Student: The target is a DUF3850 domain-containing protein: MTTHYLKIDSHWYELLSDGIKTHEVRRGDRDFQKGDQIYFKVGSSERIVYRPWTITHVLHHWIGVADGYVVLSLEHPEKARREREYEARGRRNLKLRRSNAALRGVITRLRNQTGGQG

The starting design is a 92-residue minibinder: SPDNDLDDDIDMSLNGNKIRATFEGQTAEVILPSPVKVKNPRFSPSGKRMVLEVEGDLSALKKPIEANGIRIRVSKSGKLVVQPADEPDLDQ

Predicted starting complex, target first:
Amino acid sequence: MTTHYLKIDSHWYELLSDGIKTHEVRRGDRDFQKGDQIYFKVGSSERIVYRPWTITHVLHHWIGVADGYVVLSLEHPEKARREREYEARGRRNLKLRRSNAALRGVITRLRNQTGGQG
Amino acid sequence: SPDNDLDDDIDMSLNGNKIRATFEGQTAEVILPSPVKVKNPRFSPSGKRMVLEVEGDLSALKKPIEANGIRIRVSKSGKLVVQPADEPDLDQ
């Protein structure tokens, strides 16, 4: 996994941030790979955007795209954060269900040890 | 094209302990002794230099590395700087 530090004009970043634009066209003389992260410097700002974008696909050698260029499909940082939060909740819920199943098993064993009155 | 795809300013990538800088289709690389972590990266106002605070060992850059029109160096304040080789060193 490689991390890239790139410039972007504020107009194009606004389109990416709003979800209208989901791609970037860049020279392929860099080692862009699926799963790589991009930190953008937006416009004239000296600071780089705090959260990275994730490359989800790299389109190589496409007719209609200039030789030496690639198209990067990008995932919005907010979408990635929301997906991580959802998965964390799912893991907590699964842990609780497993704990409940274990407790039910203990209760059943205790009932059986008390002579099977039931 | 009105797209942002033809930015000819310098850029940088980091893969563990390998720094790669690209400028006008040319590349310079530095292999560091161990993986590093970038904190608080910035461009100069002109966009011609990239200045990064780095956690890790930058001793491989005690002397600047120059290759293919690119200079990779450590500033007086200990920050990683990537710039075109013909750009003056303007940091203190």

Where do they meet?

Tutor: The binder's first strand pairs with the target's N-terminal strand through backbone hydrogen bonds to target T3 and Y5. Binder M12, V38, P41 and M50 gather around that tyrosine. Nearby, the target offers basic K7, R26, R27, R30 and K41, a loop carrying E46 to I48, and a helix bearing W12. All structures and binding outcomes here come from computation, and none is a measurement.

Student: What does L14→P + F43→E do? L14 pairs with target T3, while F43 bonds to the target's E46 backbone and touches its L6, K7, K41 and I48.

Tutor: Predicted binding is far weaker, with no reliable pose. Proline lacks the amide hydrogen used in strand pairing, and glutamate replaces a well-packed ring with a charge. Either could be responsible.

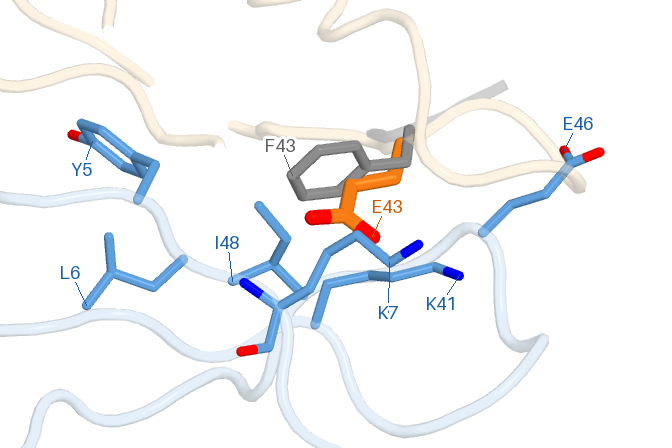
F43→E overlaid on the earlier pose near target K41, E46 and I48, with the old side chain gray, the new orange and target residues blue. Throughout, dashed lines are the polar contacts of just the one model drawn; the text goes by what most predictions agree on, which may be fewer bonds.

Student: And T27→R + V38→Y? T27 has no lasting contact, and V38 rests against target Y5.

Tutor: This variant ranks lower, and its placement is uncertain. A tyrosine may crowd target Y5, though the arginine could also contribute.

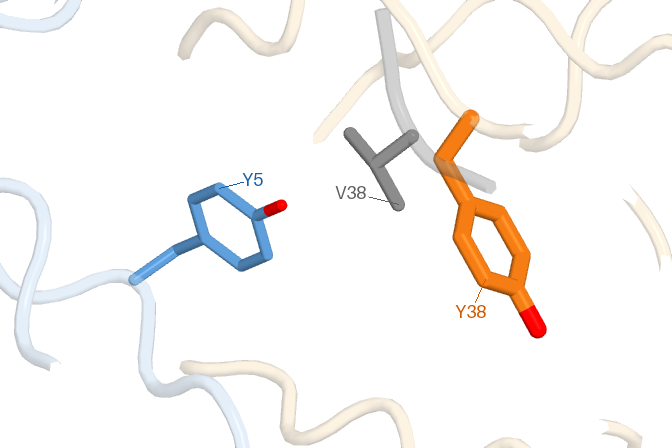
V38→Y beside target Y5.

Student: What about D9→E + D11→N? Binder D9 forms a salt bridge with target K7, and D11 bridges to target R30 while touching target L6.

Tutor: Computed binding goes up, making this the working design. E9 keeps its bridge, whereas N11 retains only the packing. Binder D7 gains contacts with target R26 and R27, and S13 hydrogen-bonds to target H4, which may outweigh the lost bridge.

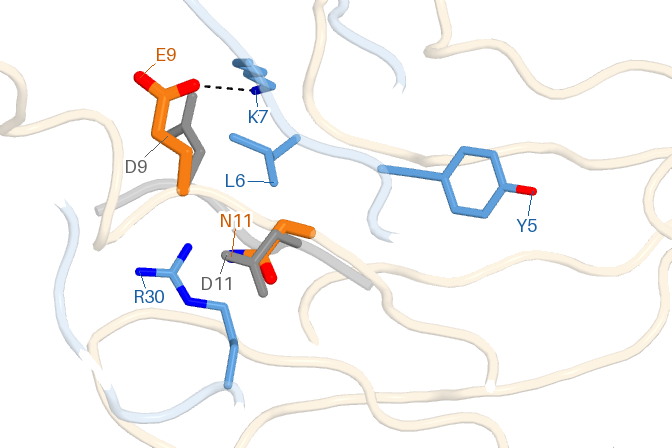
D9→E + D11→N with target L6, K7 and R30.

Student: How does D3→Y + T22→F + F43→D fare? D3 has no steady partner, T22 touches target R30, and F43 lies against target K7 and K41.

Tutor: Predicted binding is about the same, so the working design stays. Y3 remains free, F22 still meets target R30, and D43 only grazes the target loop. The binder shifts and gains hydrogen bonds to target K7 and T2, perhaps compensating for the lost ring.

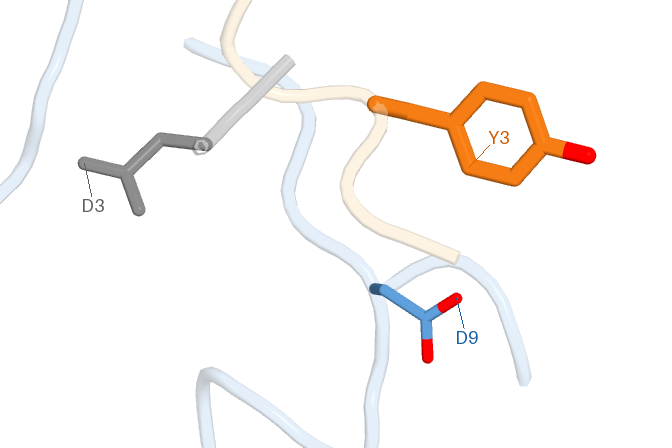
D3→Y near target D9, with the old binder overlaid on the new pose.

Student: What of S1→Y + D7→L + S13→Y? S1 brushes target V25, D7 engages target R26, R27 and R30, and S13 hydrogen-bonds to target H4.

Tutor: It ranks far lower, without a dependable pose. Leucine cannot make aspartate's salt bridge, and tyrosine may be too bulky for serine's place on the paired strand.

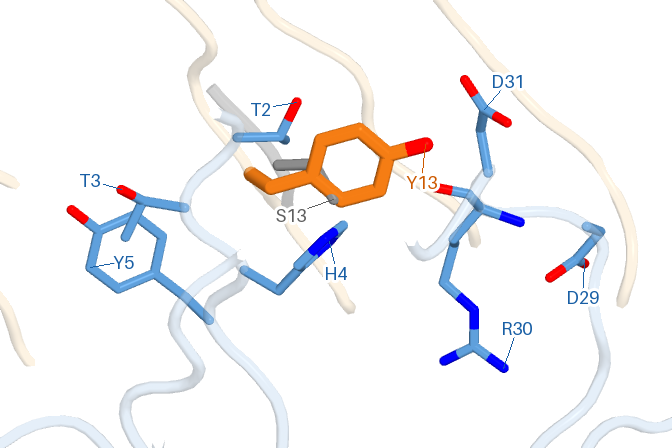
S13→Y overlaid on the earlier pose near target H4, D29 and R30.

Student: And N11→E + L14→H + N15→D? Those strand residues meet target L6, T3 and T2, respectively.

Tutor: Predicted binding is stronger, and all three mutations carry forward. The pose shifts but those contacts persist. E11 adds salt bridges to target R26 and R30 and a hydrogen bond to the target's K7 backbone. That makes it the likeliest contributor, although its effect isn't isolated.

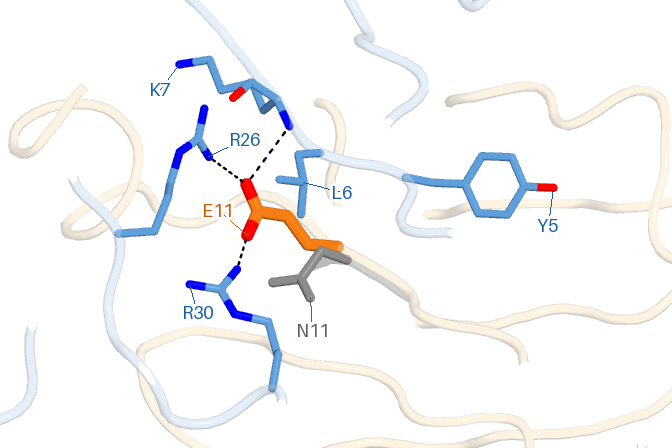
N11→E among target L6, K7, R26 and R30.

Student: What happens with P2→Y + D5→S + P41→Q? P2 touches target V25, D5 bridges to target R26 and touches Y69, and P41 sits against target Y5 and I48.

Tutor: Computed binding goes down sharply. Y2 makes only glancing contact, S5 disengages, and Q41 keeps proline's neighbors. The lost salt bridge may matter, as may loosening the loops by removing prolines.

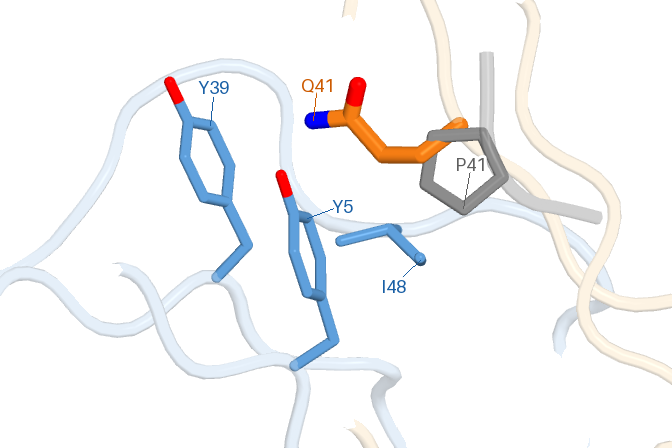
P41→Q beside target Y5, Y39 and I48.

Student: How about E9→R + M12→A + R42→Q? E9 bridges to target K7 and K41, M12 lies against target Y5, and R42 touches target R47 despite their like charges.

Tutor: The variant ranks much lower. R9 puts a positive charge beside the lysines, A12 keeps the backbone pairing but loses the packing, and Q42 hardly reaches the target loop. Repulsion and poorer coverage of target Y5 are both plausible causes.

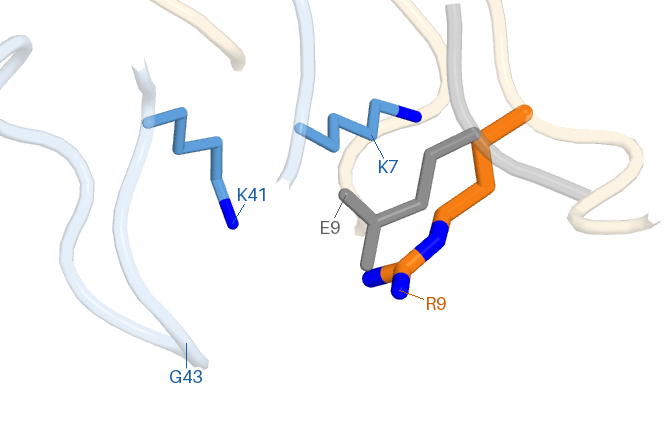
E9→R near target K7, K41 and G43.

Student: And E9→Y + H14→S + F43→Q? E9 pairs with those lysines, H14 with the target's T3 backbone, and F43 contacts target K41, E46 and I48.

Tutor: Predicted binding is much weaker, and no trustworthy pose emerges. Removing an acid and a hydrophobic ring together probably leaves too little holding the region around target K41.

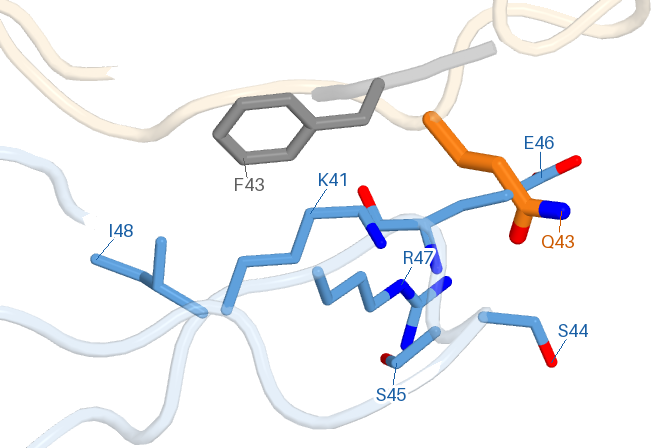
F43→Q overlaid on the earlier pose near target K41, E46 and I48.

Student: What does P2→L + E11→Q + T27→V give? P2 touches target V25, E11 engages target L6, K7, R26 and R30, and T27 skims target D29.

Tutor: Computed binding goes far down. L2 meets target Y69, and V27 still skims target D29. Q11 keeps only the packing against target L6. Glutamine is nearly glutamate's shape, so the missing charge is a likely cause.

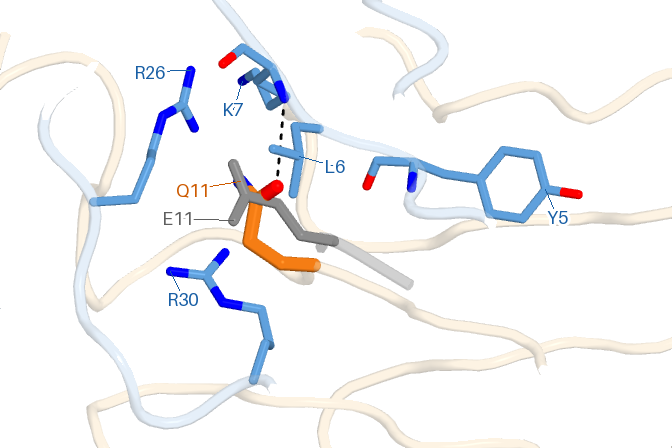
E11→Q with target L6, K7, R26 and R30.

Student: And P2→L + T27→N + S77→D? P2 and T27 start from those same contacts, and S77 has no regular partner.

Tutor: This ranks higher and becomes the working design. L2 settles against target W12, N27 hydrogen-bonds to target D29, and binder D7 gains a bridge to target R27. D77 stays unengaged. The new contacts plausibly help, but the previous variant shows that L2 doesn't guarantee a gain.

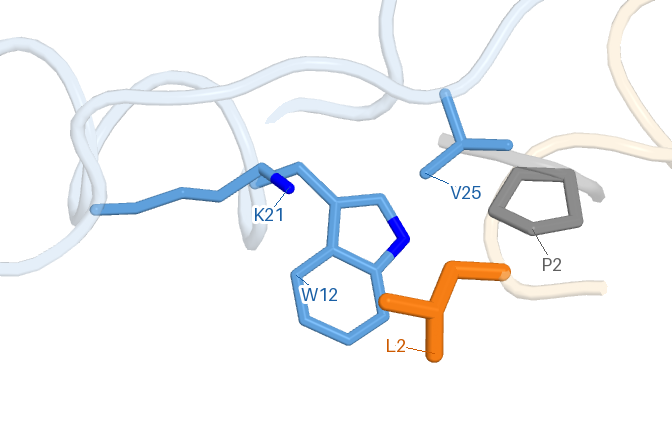
P2→L near target W12, K21 and V25.

Student: What about Q26→N + I31→T + P45→K? Only P45 reaches the target, lightly, at S44.

Tutor: Predicted binding is weaker. N26 and T31 stay off the interface, while K45 gains packing and a backbone hydrogen bond with target E46. However, the pose shifts, and binder L6 and D7 lose target R26 and R27, which may cost more.

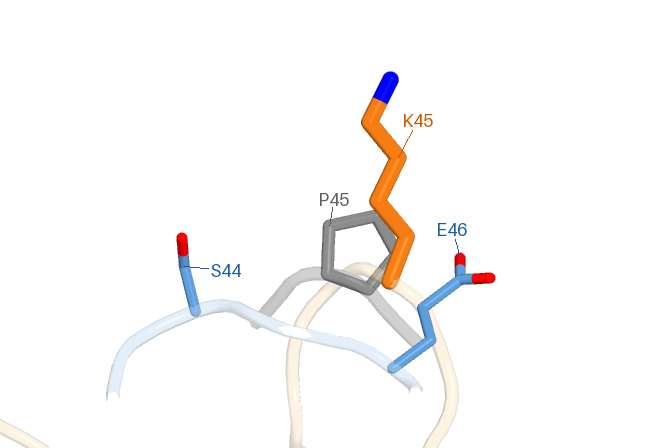
P45→K beside target S44 and E46.

Student: How does E11→P + P41→V + P45→R do? E11 holds target R26 and R30, P41 touches target Y5 and I48, and P45 brushes target S44.

Tutor: It ranks far lower. In a shifted pose, V41 keeps proline's partners and R45 makes only slight contact. P11 merely grazes target R30. Proline removes the salt bridges and probably distorts the strand too.

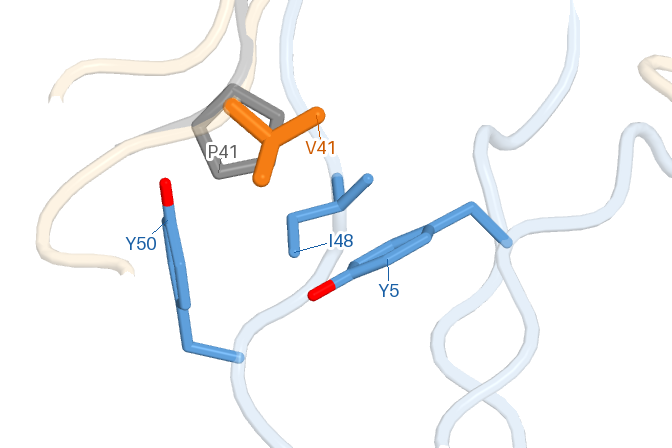
P41→V with target Y5, I48 and Y50.

Student: And L2→V + D3→W + E11→N? L2 rests on target W12, D3 is unengaged, and E11 has its arginine bridges and its bond to target K7.

Tutor: Computed binding goes down steeply. The binder shifts, V2 moves to target V25 and Y69, and W3 finds no partner. N11 touches only target L6. Asparagine belongs to an earlier working design, but it seems a poor substitute for glutamate's polar contacts.

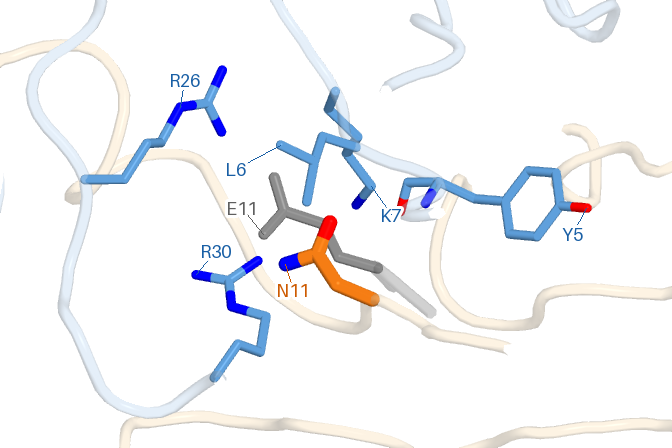
E11→N among target L6, K7, R26 and R30.

Student: What comes of E9→D + E11→P + F43→M? E9 bridges to target K41, E11 to target R26 and R30, and F43 lies against target K41, E46 and I48.

Tutor: Predicted binding is far weaker, with a pose too uncertain to read. Proline in the strand is again a suspect, though the shorter acid and missing ring may add to the loss.

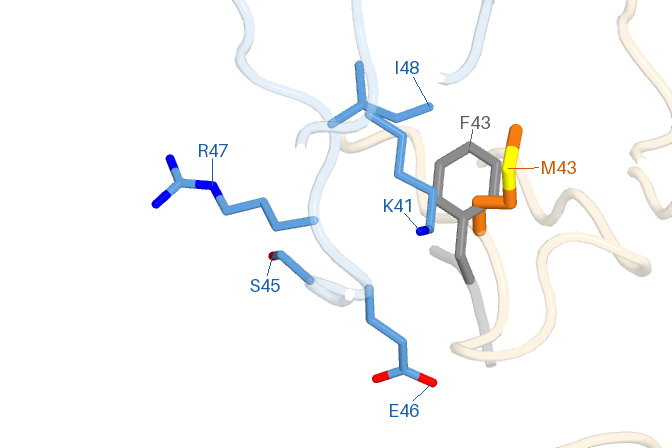
F43→M overlaid on the earlier pose near target K41, E46 and I48.

Student: What about D7→S + V38→I? D7 forms a salt bridge with target R27, and V38 touches target Y5.

Tutor: That variant ranks much lower. The pose moves, leaving S7 faintly touching target E78 and I38 against target Y50. Losing the charge could release the binder's loop, or the larger side chain could fit poorly beside target Y5.

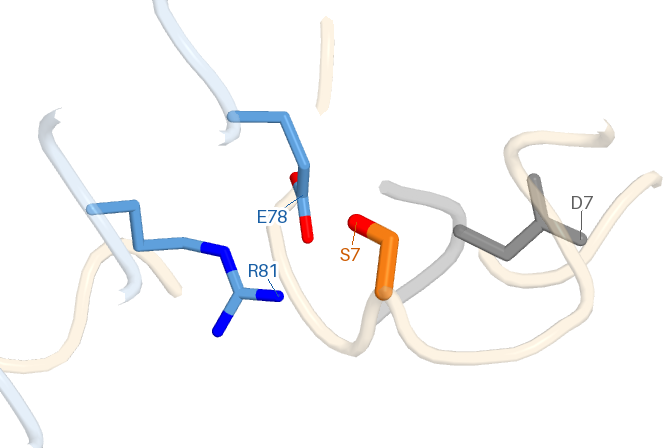
D7→S near target E78 and R81, with the old binder overlaid on the new pose.

Student: And L6→S + E11→D? Binder L6 lies against target K7 and R26, while E11 reaches both of those, plus target L6 and R30.

Tutor: Computed binding goes down a long way. S6 loses contact. D11 retains target L6 and R30 but misses R26 and the K7 backbone, suggesting that aspartate is too short. The lost leucine packing may matter as well.

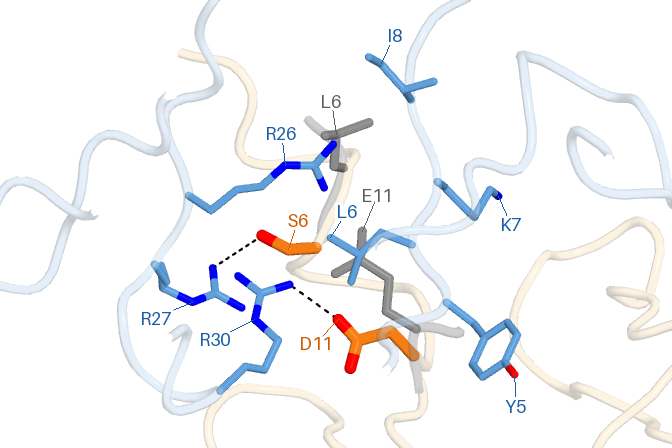
L6→S + E11→D with target K7, R26 and R30.

Student: How does D3→Q + H14→N + R42→I fare? D3 has no stable contact, H14 pairs with target T3, and R42 lies against target R47.

Tutor: Predicted binding is much weaker. Q3 and I42 make only glancing contacts, and N14 keeps the pairing while adding a hydrogen bond to target Y5. Binder E9 loses its bridge to target K41, and N27 its bond to target D29, but the contacts don't clearly explain so large a drop.

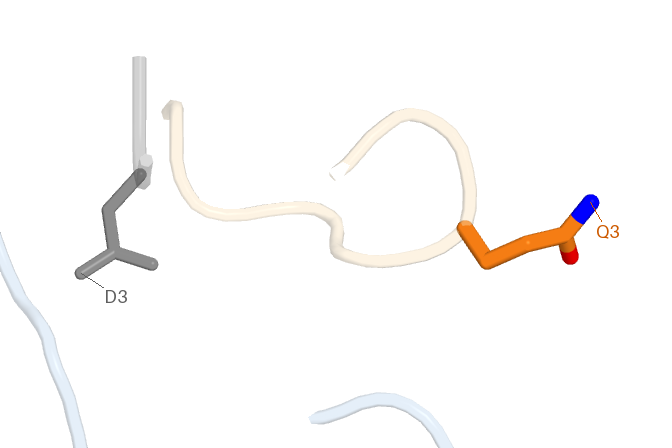
D3→Q with the old binder overlaid on the new pose and no target residue close enough to draw.

Student: Which design ranks highest overall?

Tutor: The one carrying P2→L + D9→E + D11→E + L14→H + N15→D + T27→N + S77→D. It ranks far higher than the start and has a confidently predicted interface: SLDNDLDDEIEMSHDGNKIRATFEGQNAEVILPSPVKVKNPRFSPSGKRMVLEVEGDLSALKKPIEANGIRIRVSKDGKLVVQPADEPDLDQ

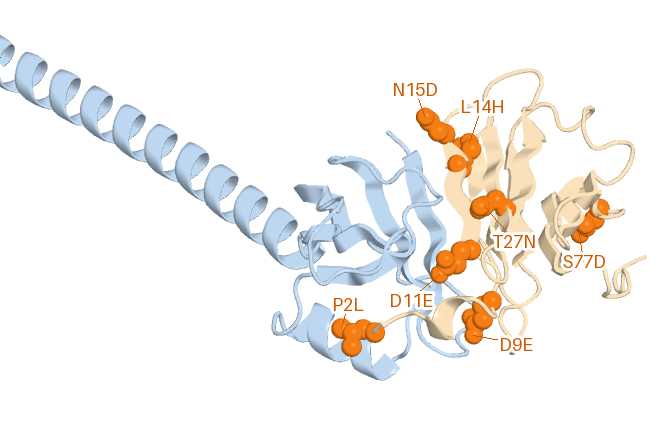
The final complex, with the target pale blue, the binder pale orange and side chains that differ from the start as orange spheres.

Student: So what does this target want from a binder?

Tutor: The predictions favor a paired strand with acids facing the target's basic residues, though combined mutations leave individual roles inferred. Binder positions 12 and 14 supply the backbone pairing, with small, polar S13 meeting target H4. Glutamate at 11 appears to offer both the charge and the reach for target R26 and R30, while binder E9 and D7 pair with target K41 and R27.

They also favor nonpolar packing: binder M12, V38, P41 and M50 around target Y5, leucine at 2 on target W12, and leucine at 6 along target K7 and R26. Binder F43 suits the target loop, although one variant replaces it with no net loss, and N27 adds a hydrogen bond to target D29.

They disfavor proline in the paired strand, a positive charge at 9, loss of the acids at 5 and 7, and extra bulk at 13 or 38. A new contact is worth having only if the rest of the predicted interface gives up less in exchange.